The target is a phosphohistidine phosphatase, an enzyme that removes phosphate from modified histidines. The site is a largely helical surface with neighbouring loops, mixing hydrophobic, polar and charged side chains.

Target sequence: MSAHHKKRLVLMRHAKADWPGGVADHERPLEERGHREAPLAGKWLLKHNIVPDFILCSSSLRTRQTCTWVCSELGEKAPTPKLEDGLYGASALRMLAVINHVPDTVTTLMVISHMPGVQDLAMHLASRDSNHDAYMDAATRFPTSGLTVLETEKPWAELDGQDARLTHFKVPRAH

Starting minibinder, 63 residues: MKVSYSMVVPEDVFEKYKDILEGASIDIVKLGFGSYYVHTSEEVFEKFMKESGVEVKHAKYEH

Structure prediction before any mutation:
């Protein structure tokens, strides 16, 4: 059956976080730069018509604040994000396991999470036919607010490795 | 807190120094363009840089 529609996966590292004393890691907030840059990711997604219909967000404050900024820019099109404790500090394999449970009716999935899992997962999933510049740039560095877009025709449950085409790597800038 | 490094290592360099790189790296992926993606600890990164003397593309992450 050719009913498998192109699916998109957006993997995003949270925006720049602060290091205030006496605050547990899970409760670290965004710093001013993070507050400026997170909305730019949302603007970029909207401009490119890459609008998630499902968002998985790590439960930490810095990922939640990043998610709030992205959703604010997406406006009424933004889904209600789902908070996932399992994404907090998750490895690539743990992130993939969470993604594997996403219903196949989701066509554009966004995951907002942490290093190193975000970069590692993007590199594991990226197929040989990925956009060369985006692929190599994402392999070289993955700064805060950075995101990749990957495309696949596989069900989310079957995503396993080298089976999604990495099409974009974007690091939003405050200009 | 935690520090890690990502590197893009040419295939021939990776094979030459894989005893250092494979033993303690967080993640290793063979890329489709004759290179390896290596995500590793600061300790492994520093040992690799010192022993190889090879400049590779890399980035430092503070988690």

On the target, Pro116, Gln119, Asp120, Met123 and His124 form one helical stretch, and Tyr135, Met136, Ala139 and Thr140 another. Met115, Arg141 and Phe142 lie in loops. All structures here are computed models, so every effect on binding is a prediction rather than a measurement.

## Step 1: S6L

S6L, in the binder's first strand, is expected to give a much weaker binder. Ser6 hydrogen bonds to the target's Gln119 and the backbone of Thr140, while the variant cannot be placed reliably. Leucine has no hydroxyl and may be too bulky for this polar spot.

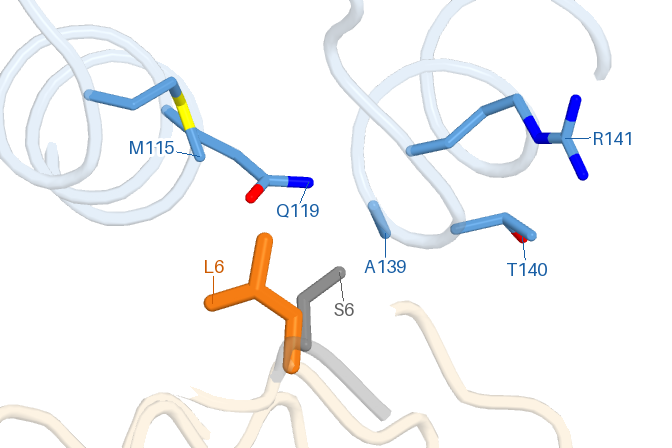
S6L near target Gln119 and Thr140, with the old side chain gray, the new one orange and target residues blue. Throughout, dashed lines are the polar contacts of just the one model drawn; some don't hold up in repeat predictions, and the text doesn't count them.

## Step 2: F33K

With the loop mutation F33K, the design is predicted to be a far weaker binder. Phe33 rests against target His132, Tyr135 and Met136, whereas lysine only grazes His132. The binder's Asp27 and Val29 also lose contact with target His124. A flexible, charged chain is probably a poor replacement for a ring on this mostly hydrophobic patch.

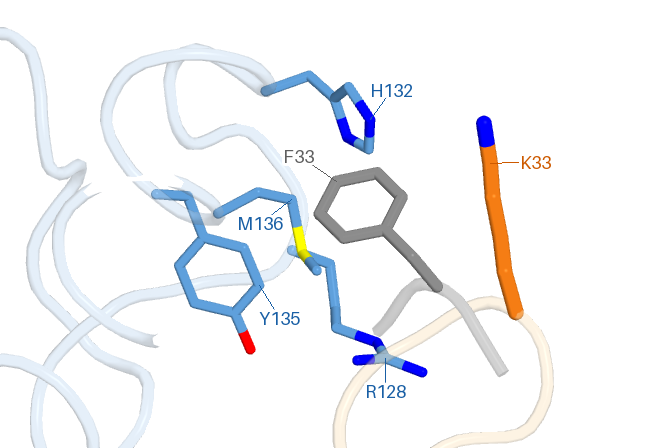
F33K beside target His132, Tyr135 and Met136.

## Step 3: V29Y

V29Y changes the second strand, and the expected result is a much weaker binder. Val29 sits against target Met123 and His124. The tyrosine variant has no dependable bound model, so the cause is uncertain, though its long, rigid side chain may fit poorly in this design.

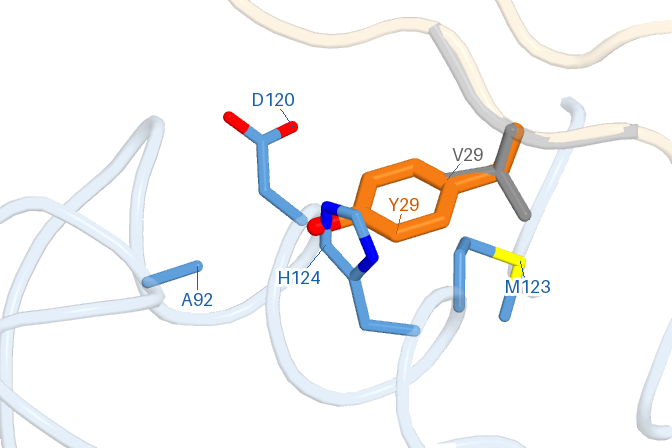
V29Y laid onto the earlier design's pose, near target Met123 and His124.

## Step 4: L31P

Placing proline in a binder loop with L31P is also expected to make a far weaker binder. Leu31 contacts target Tyr135 and Met136, and no convincing complex emerges for the variant. Proline has less reach and restricts the backbone, either of which could unsettle the loop.

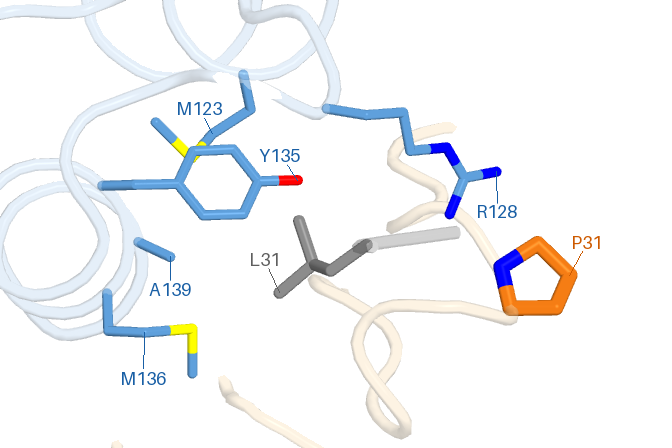
L31P overlaid on the earlier pose, beside target Tyr135 and Met136.

## Step 5: H63V

At the binder's C-terminus, H63V yields a much weaker predicted binder. His63 lies against target Met115 and Pro116, hydrogen bonds to the Met115 backbone, and uses its own backbone to bond to target Arg28. The variant's position is uncertain, but valine's short, nonpolar side chain seems unable to replace the ring.

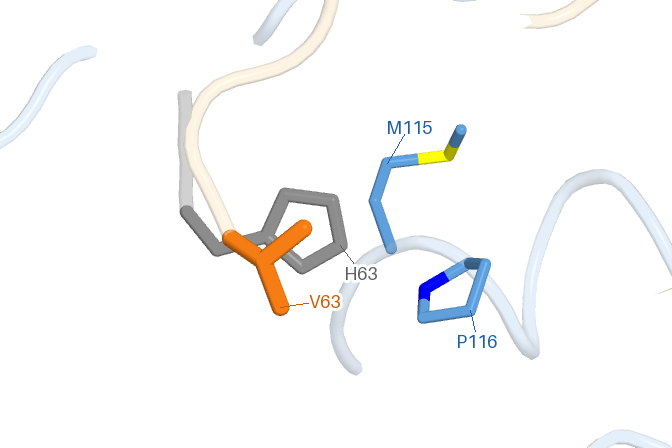
H63V superimposed on the earlier pose, with target Met115 and Pro116.

## Step 6: H39R

H39R, in the third strand, is expected to produce a stronger binder. Like histidine, arginine contacts target Pro116 and Asp120 and hydrogen bonds to Gln119, but the hydrogen bond to Asp120 becomes a salt bridge. That charge pairing plausibly outweighs the loss of hydrogen bonds from binder Ser6 to target Thr140 and from binder Tyr61 to target Gln119. This replaces the start as the best design so far.

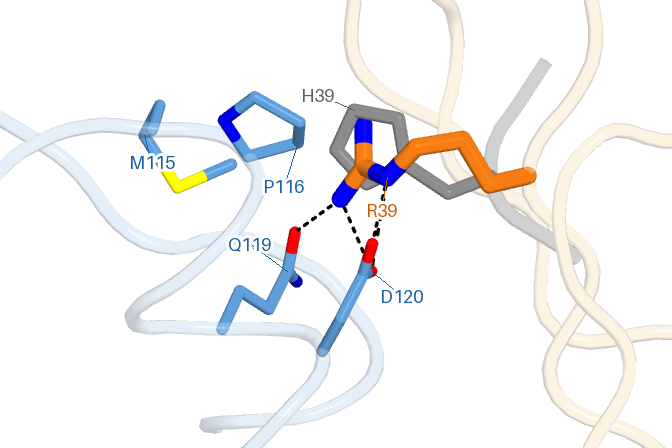
H39R with target Pro116, Gln119 and Asp120.

## Step 7: Y61H

Adding Y61H in the fourth strand is predicted to give a weaker binder. Histidine keeps tyrosine's contact with target Met115 but loses the hydrogen bond to the Phe142 backbone, probably because it is too short. The binder's His63 also loses its bond to the backbone of target Met115. Tyr61 stays.

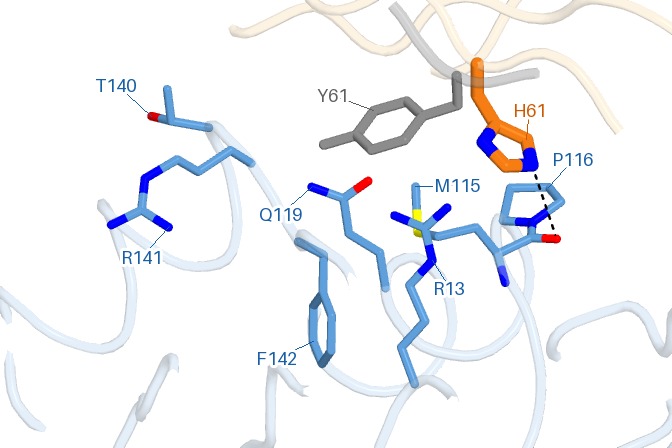
Y61H near target Met115, Gln119 and Phe142.

## Step 8: Y37E

The third-strand mutation Y37E is expected to leave a far weaker binder. Tyr37 hydrogen bonds to target Gln119 and Asp120 and nestles against both, along with Met123 and Ala139. The variant finds no reliable placement. Glutamate removes the ring and would bring negative charge near Asp120, and both changes probably hurt.

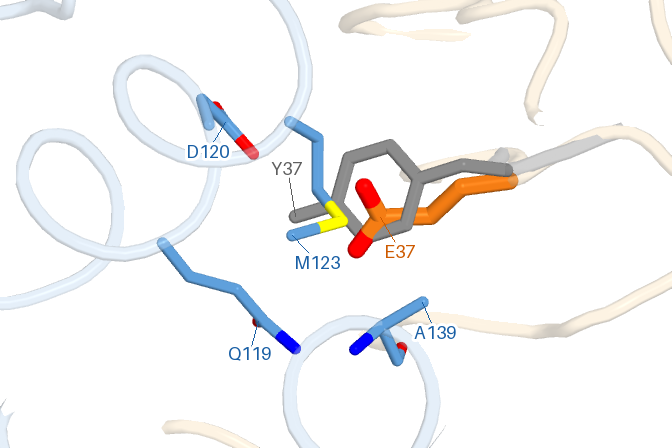
Y37E laid onto the earlier pose, among target Gln119, Asp120, Met123 and Ala139.

## Step 9: I26Y and R39H

I26Y in the second strand comes with the reversion R39H, and together they are expected to make a stronger binder. Ile26 has no consistent target contact, but Tyr26 reaches target Pro116. His39 trades the salt bridge with target Asp120 for a hydrogen bond. Binder Met1 regains target Trp19 and binder Tyr61 regains target Gln119, while the binder's Gly32 and Lys57 lose contacts.

This becomes the best design so far. It differs from the start only by I26Y, so the gain over the start belongs to tyrosine, perhaps because aromatic rings stack well against proline.

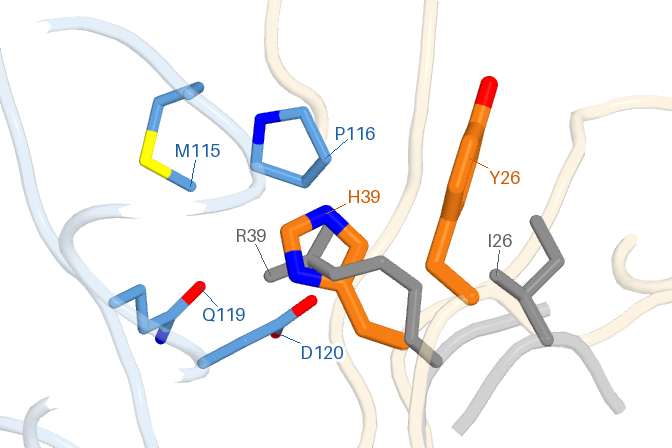
I26Y and R39H around target Pro116, Gln119 and Asp120.

## Step 10: Y61H

In this new background, Y61H is predicted to make a much weaker binder. Tyr61 now contacts target Met115, Gln119, Arg141 and Phe142, hydrogen bonding to Gln119 and the Phe142 backbone. The histidine variant has no trustworthy bound model. The penalty may exceed that in step 7 because tyrosine is doing more here.

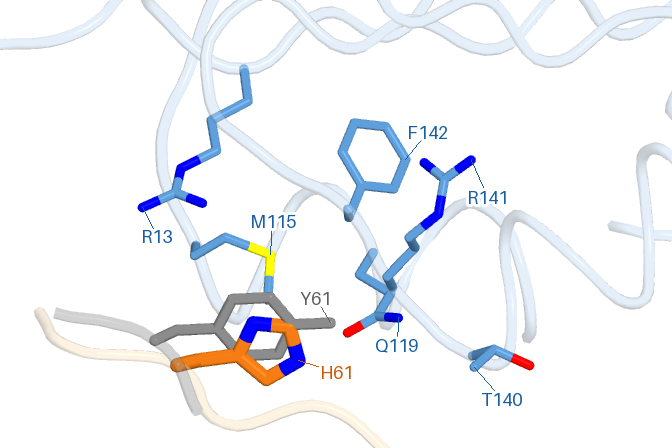
Y61H among target Met115, Gln119, Arg141 and Phe142.

## Step 11: L31P

L31P returns, and the expectation is again a far weaker binder. Leucine leans on target Tyr135, while proline only brushes Tyr135 and Gln162. Binder Ser6 and Val8 gain contacts with target Thr140, but the backbones of binder Glu62 and His63 lose hydrogen bonds to target Arg13 and Arg28. Such distant changes suggest that altering the loop shifts the whole binder.

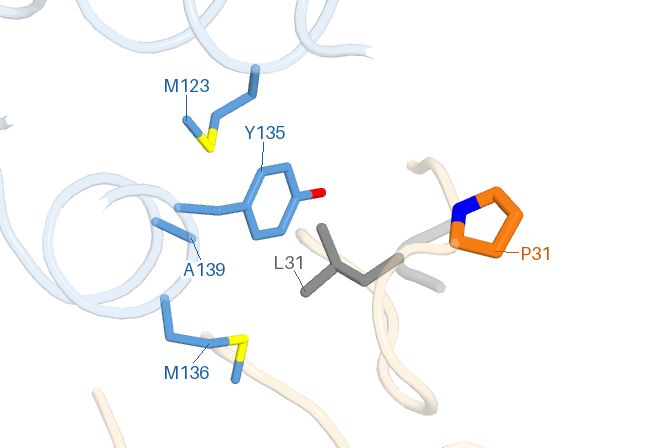
L31P near target Tyr135, Met136 and Ala139.

## Step 12: D27H

With D27H in the second strand, the design is expected to be a stronger binder. Asp27 holds a negative charge close to the target's Asp120. Histidine keeps that contact without the like charge, and also touches and hydrogen bonds to target His124. Relief of repulsion probably helps, alongside the new interactions, although binder Ala59 loses target Arg141. His27 is carried forward in the best design so far.

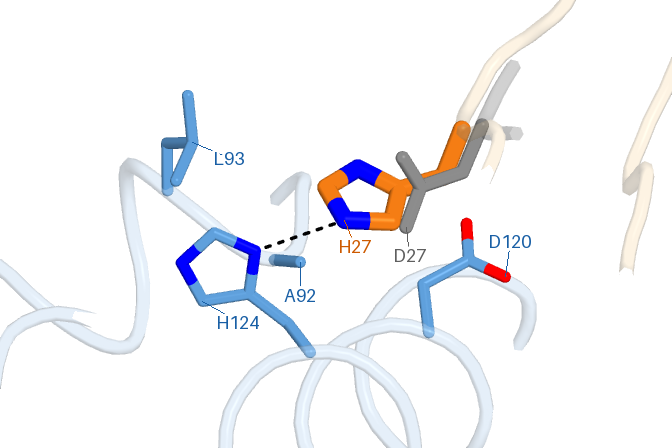
D27H beside target Asp120 and His124.

## Step 13: S6Q and H63Y

Combining S6Q with H63Y gives a much weaker predicted binder. Position 6 makes only marginal contact before and after. Tyr63 keeps target Pro116 but loses histidine's interactions with Met115 and the backbone bond to Arg28. The binder loop around Leu31 gains contacts, yet binder Tyr26 leaves target Pro116 and binder His39 loses its bond to target Gln119. Neither mutation can be blamed alone.

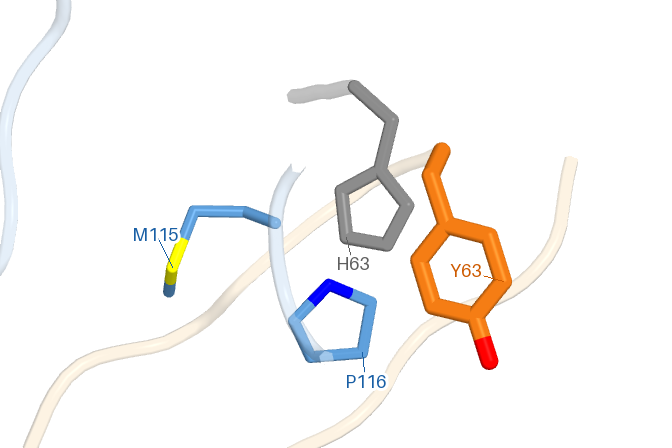
H63Y with target Met115 and Pro116.

## Step 14: V29M

V29M is expected to leave the binder about as strong as before. Methionine meets target Met123 just as valine does. Binder His27 loses its hydrogen bond to target His124, perhaps offset by new ones from binder Ser6 to target Gln119 and from the binder's His63 backbone to target His14. Val29 is retained.

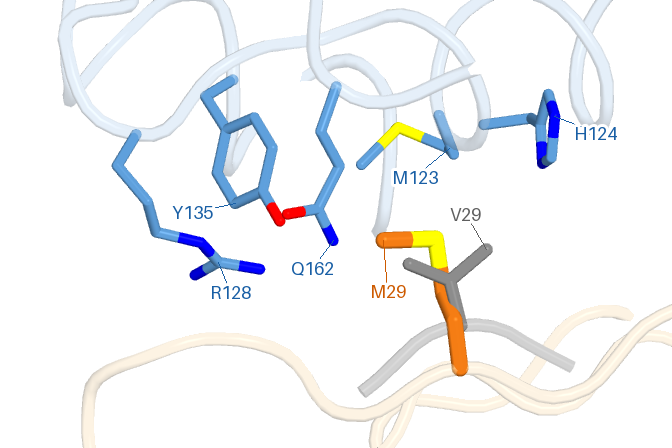
V29M near target Met123 and His124.

## Step 15: S6Q and Y61L

For S6Q paired with Y61L, the prediction is a far weaker binder. Gln6 only skims target Gln119, and Leu61 keeps just Met115 among tyrosine's target partners. Binder Tyr26, His39 and Glu62 lose interactions too. Removing Tyr61 is a plausible cause given steps 7 and 10, but S6Q is never tested alone and may contribute.

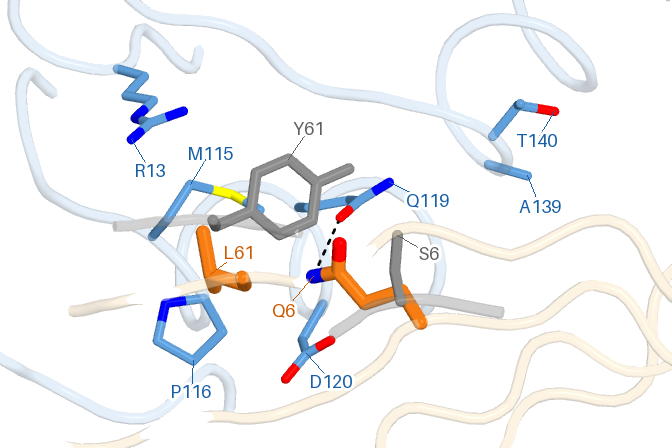
Y61L and S6Q around target Met115, Gln119 and Thr140.

## Step 16: Y37F

Y37F removes a hydroxyl and is expected to give a binder of similar strength. The hydrogen bonds to target Gln119 and Asp120 disappear, but the ring still covers both residues, plus Met123 and Ala139. The ring therefore seems to matter most, possibly because the hydrogen bonds only repay the cost of taking the hydroxyl out of water. The best design so far keeps Tyr37.

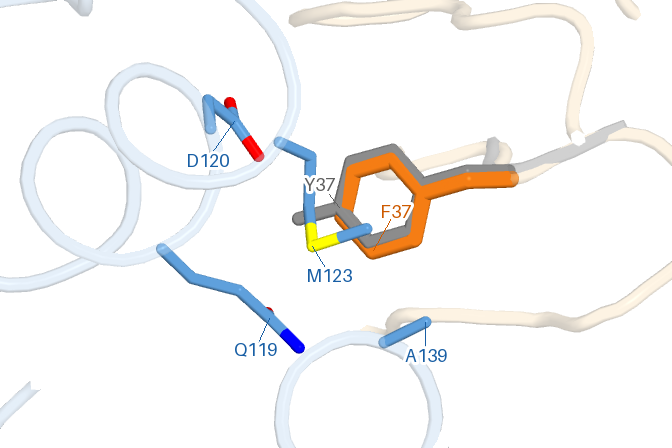
Y37F among target Gln119, Asp120, Met123 and Ala139.

## Step 17: V29F and K30N

The second-strand pair V29F and K30N makes a binder predicted to be about equally strong. Phe29 contacts target Gln162 instead of Met123. Lys30 has no lasting contact, whereas the Asn30 backbone bonds to target Arg128. Binder Leu31 gains backbone bonds to target Arg128 and Tyr135, but binder His27 loses its bond to target His124 and binder Phe33 leaves target Met136. The changes appear to cancel, and neither mutation is kept.

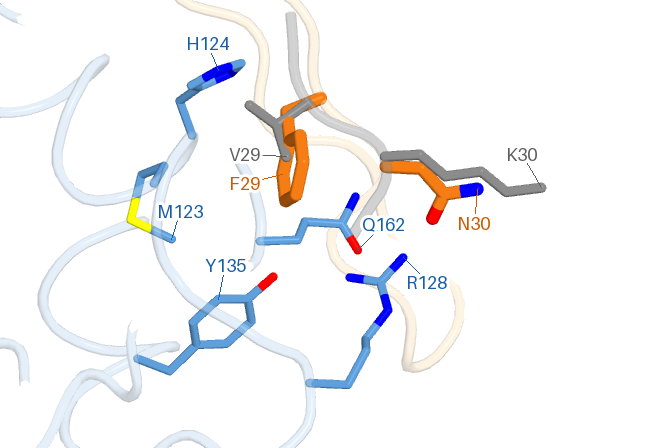
V29F and K30N near target Met123, Arg128 and Gln162.

## Step 18: Y37I

Y37I is expected to result in a weaker binder. Isoleucine still touches target Gln119, Met123 and Ala139, but loses Asp120 and tyrosine's hydrogen bonds. Binder Tyr26 and His27 also lose contacts, despite gains at Val29, Leu31 and Phe33. Since phenylalanine is tolerated, this position apparently needs a flat ring more than hydrophobicity alone.

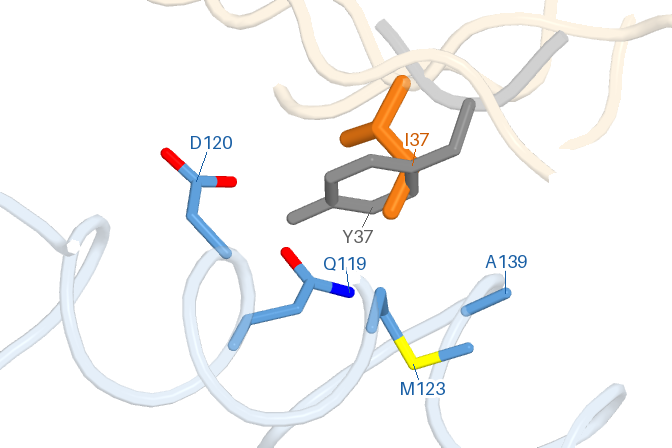
Y37I with target Gln119, Asp120, Met123 and Ala139.

## What this target wants

The best design overall comes from step 12 and carries I26Y and D27H. Its interface is modelled with confidence, and it is expected to be a much stronger binder than the start.

Final sequence: MKVSYSMVVPEDVFEKYKDILEGASYHIVKLGFGSYYVHTSEEVFEKFMKESGVEVKHAKYEH

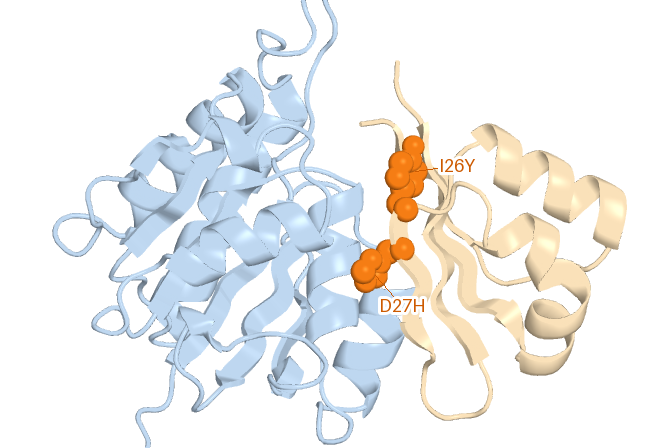
The final complex, with the target pale blue, the binder pale orange and the side chains changed by I26Y and D27H as orange spheres.

The predictions favor rings along the binder's strands. Tyr26 covers target Pro116, tyrosine or phenylalanine at 37 spans target Gln119, Asp120, Met123 and Ala139, and Tyr61 reaches the backbone of target Phe142. In the binder's loops, they favor hydrophobic Leu31 and Phe33 against target Tyr135 and Met136, and His63 beside target Met115.

Near target Asp120, the models prefer neutral or positive hydrogen-bonding side chains: histidine at binder position 27, and histidine or arginine at 39. Arginine outperforms histidine in the starting design but is untested alongside Tyr26. Binder position 29 accepts methionine, or phenylalanine together with K30N, although tyrosine fares badly in the starting design.

The predictions argue against acidic residues at binder positions 27 and 37, isoleucine at 37, proline at 31, lysine at 33, valine at 63 and shorter side chains at 61. Small, polar serine remains the best-supported choice at position 6.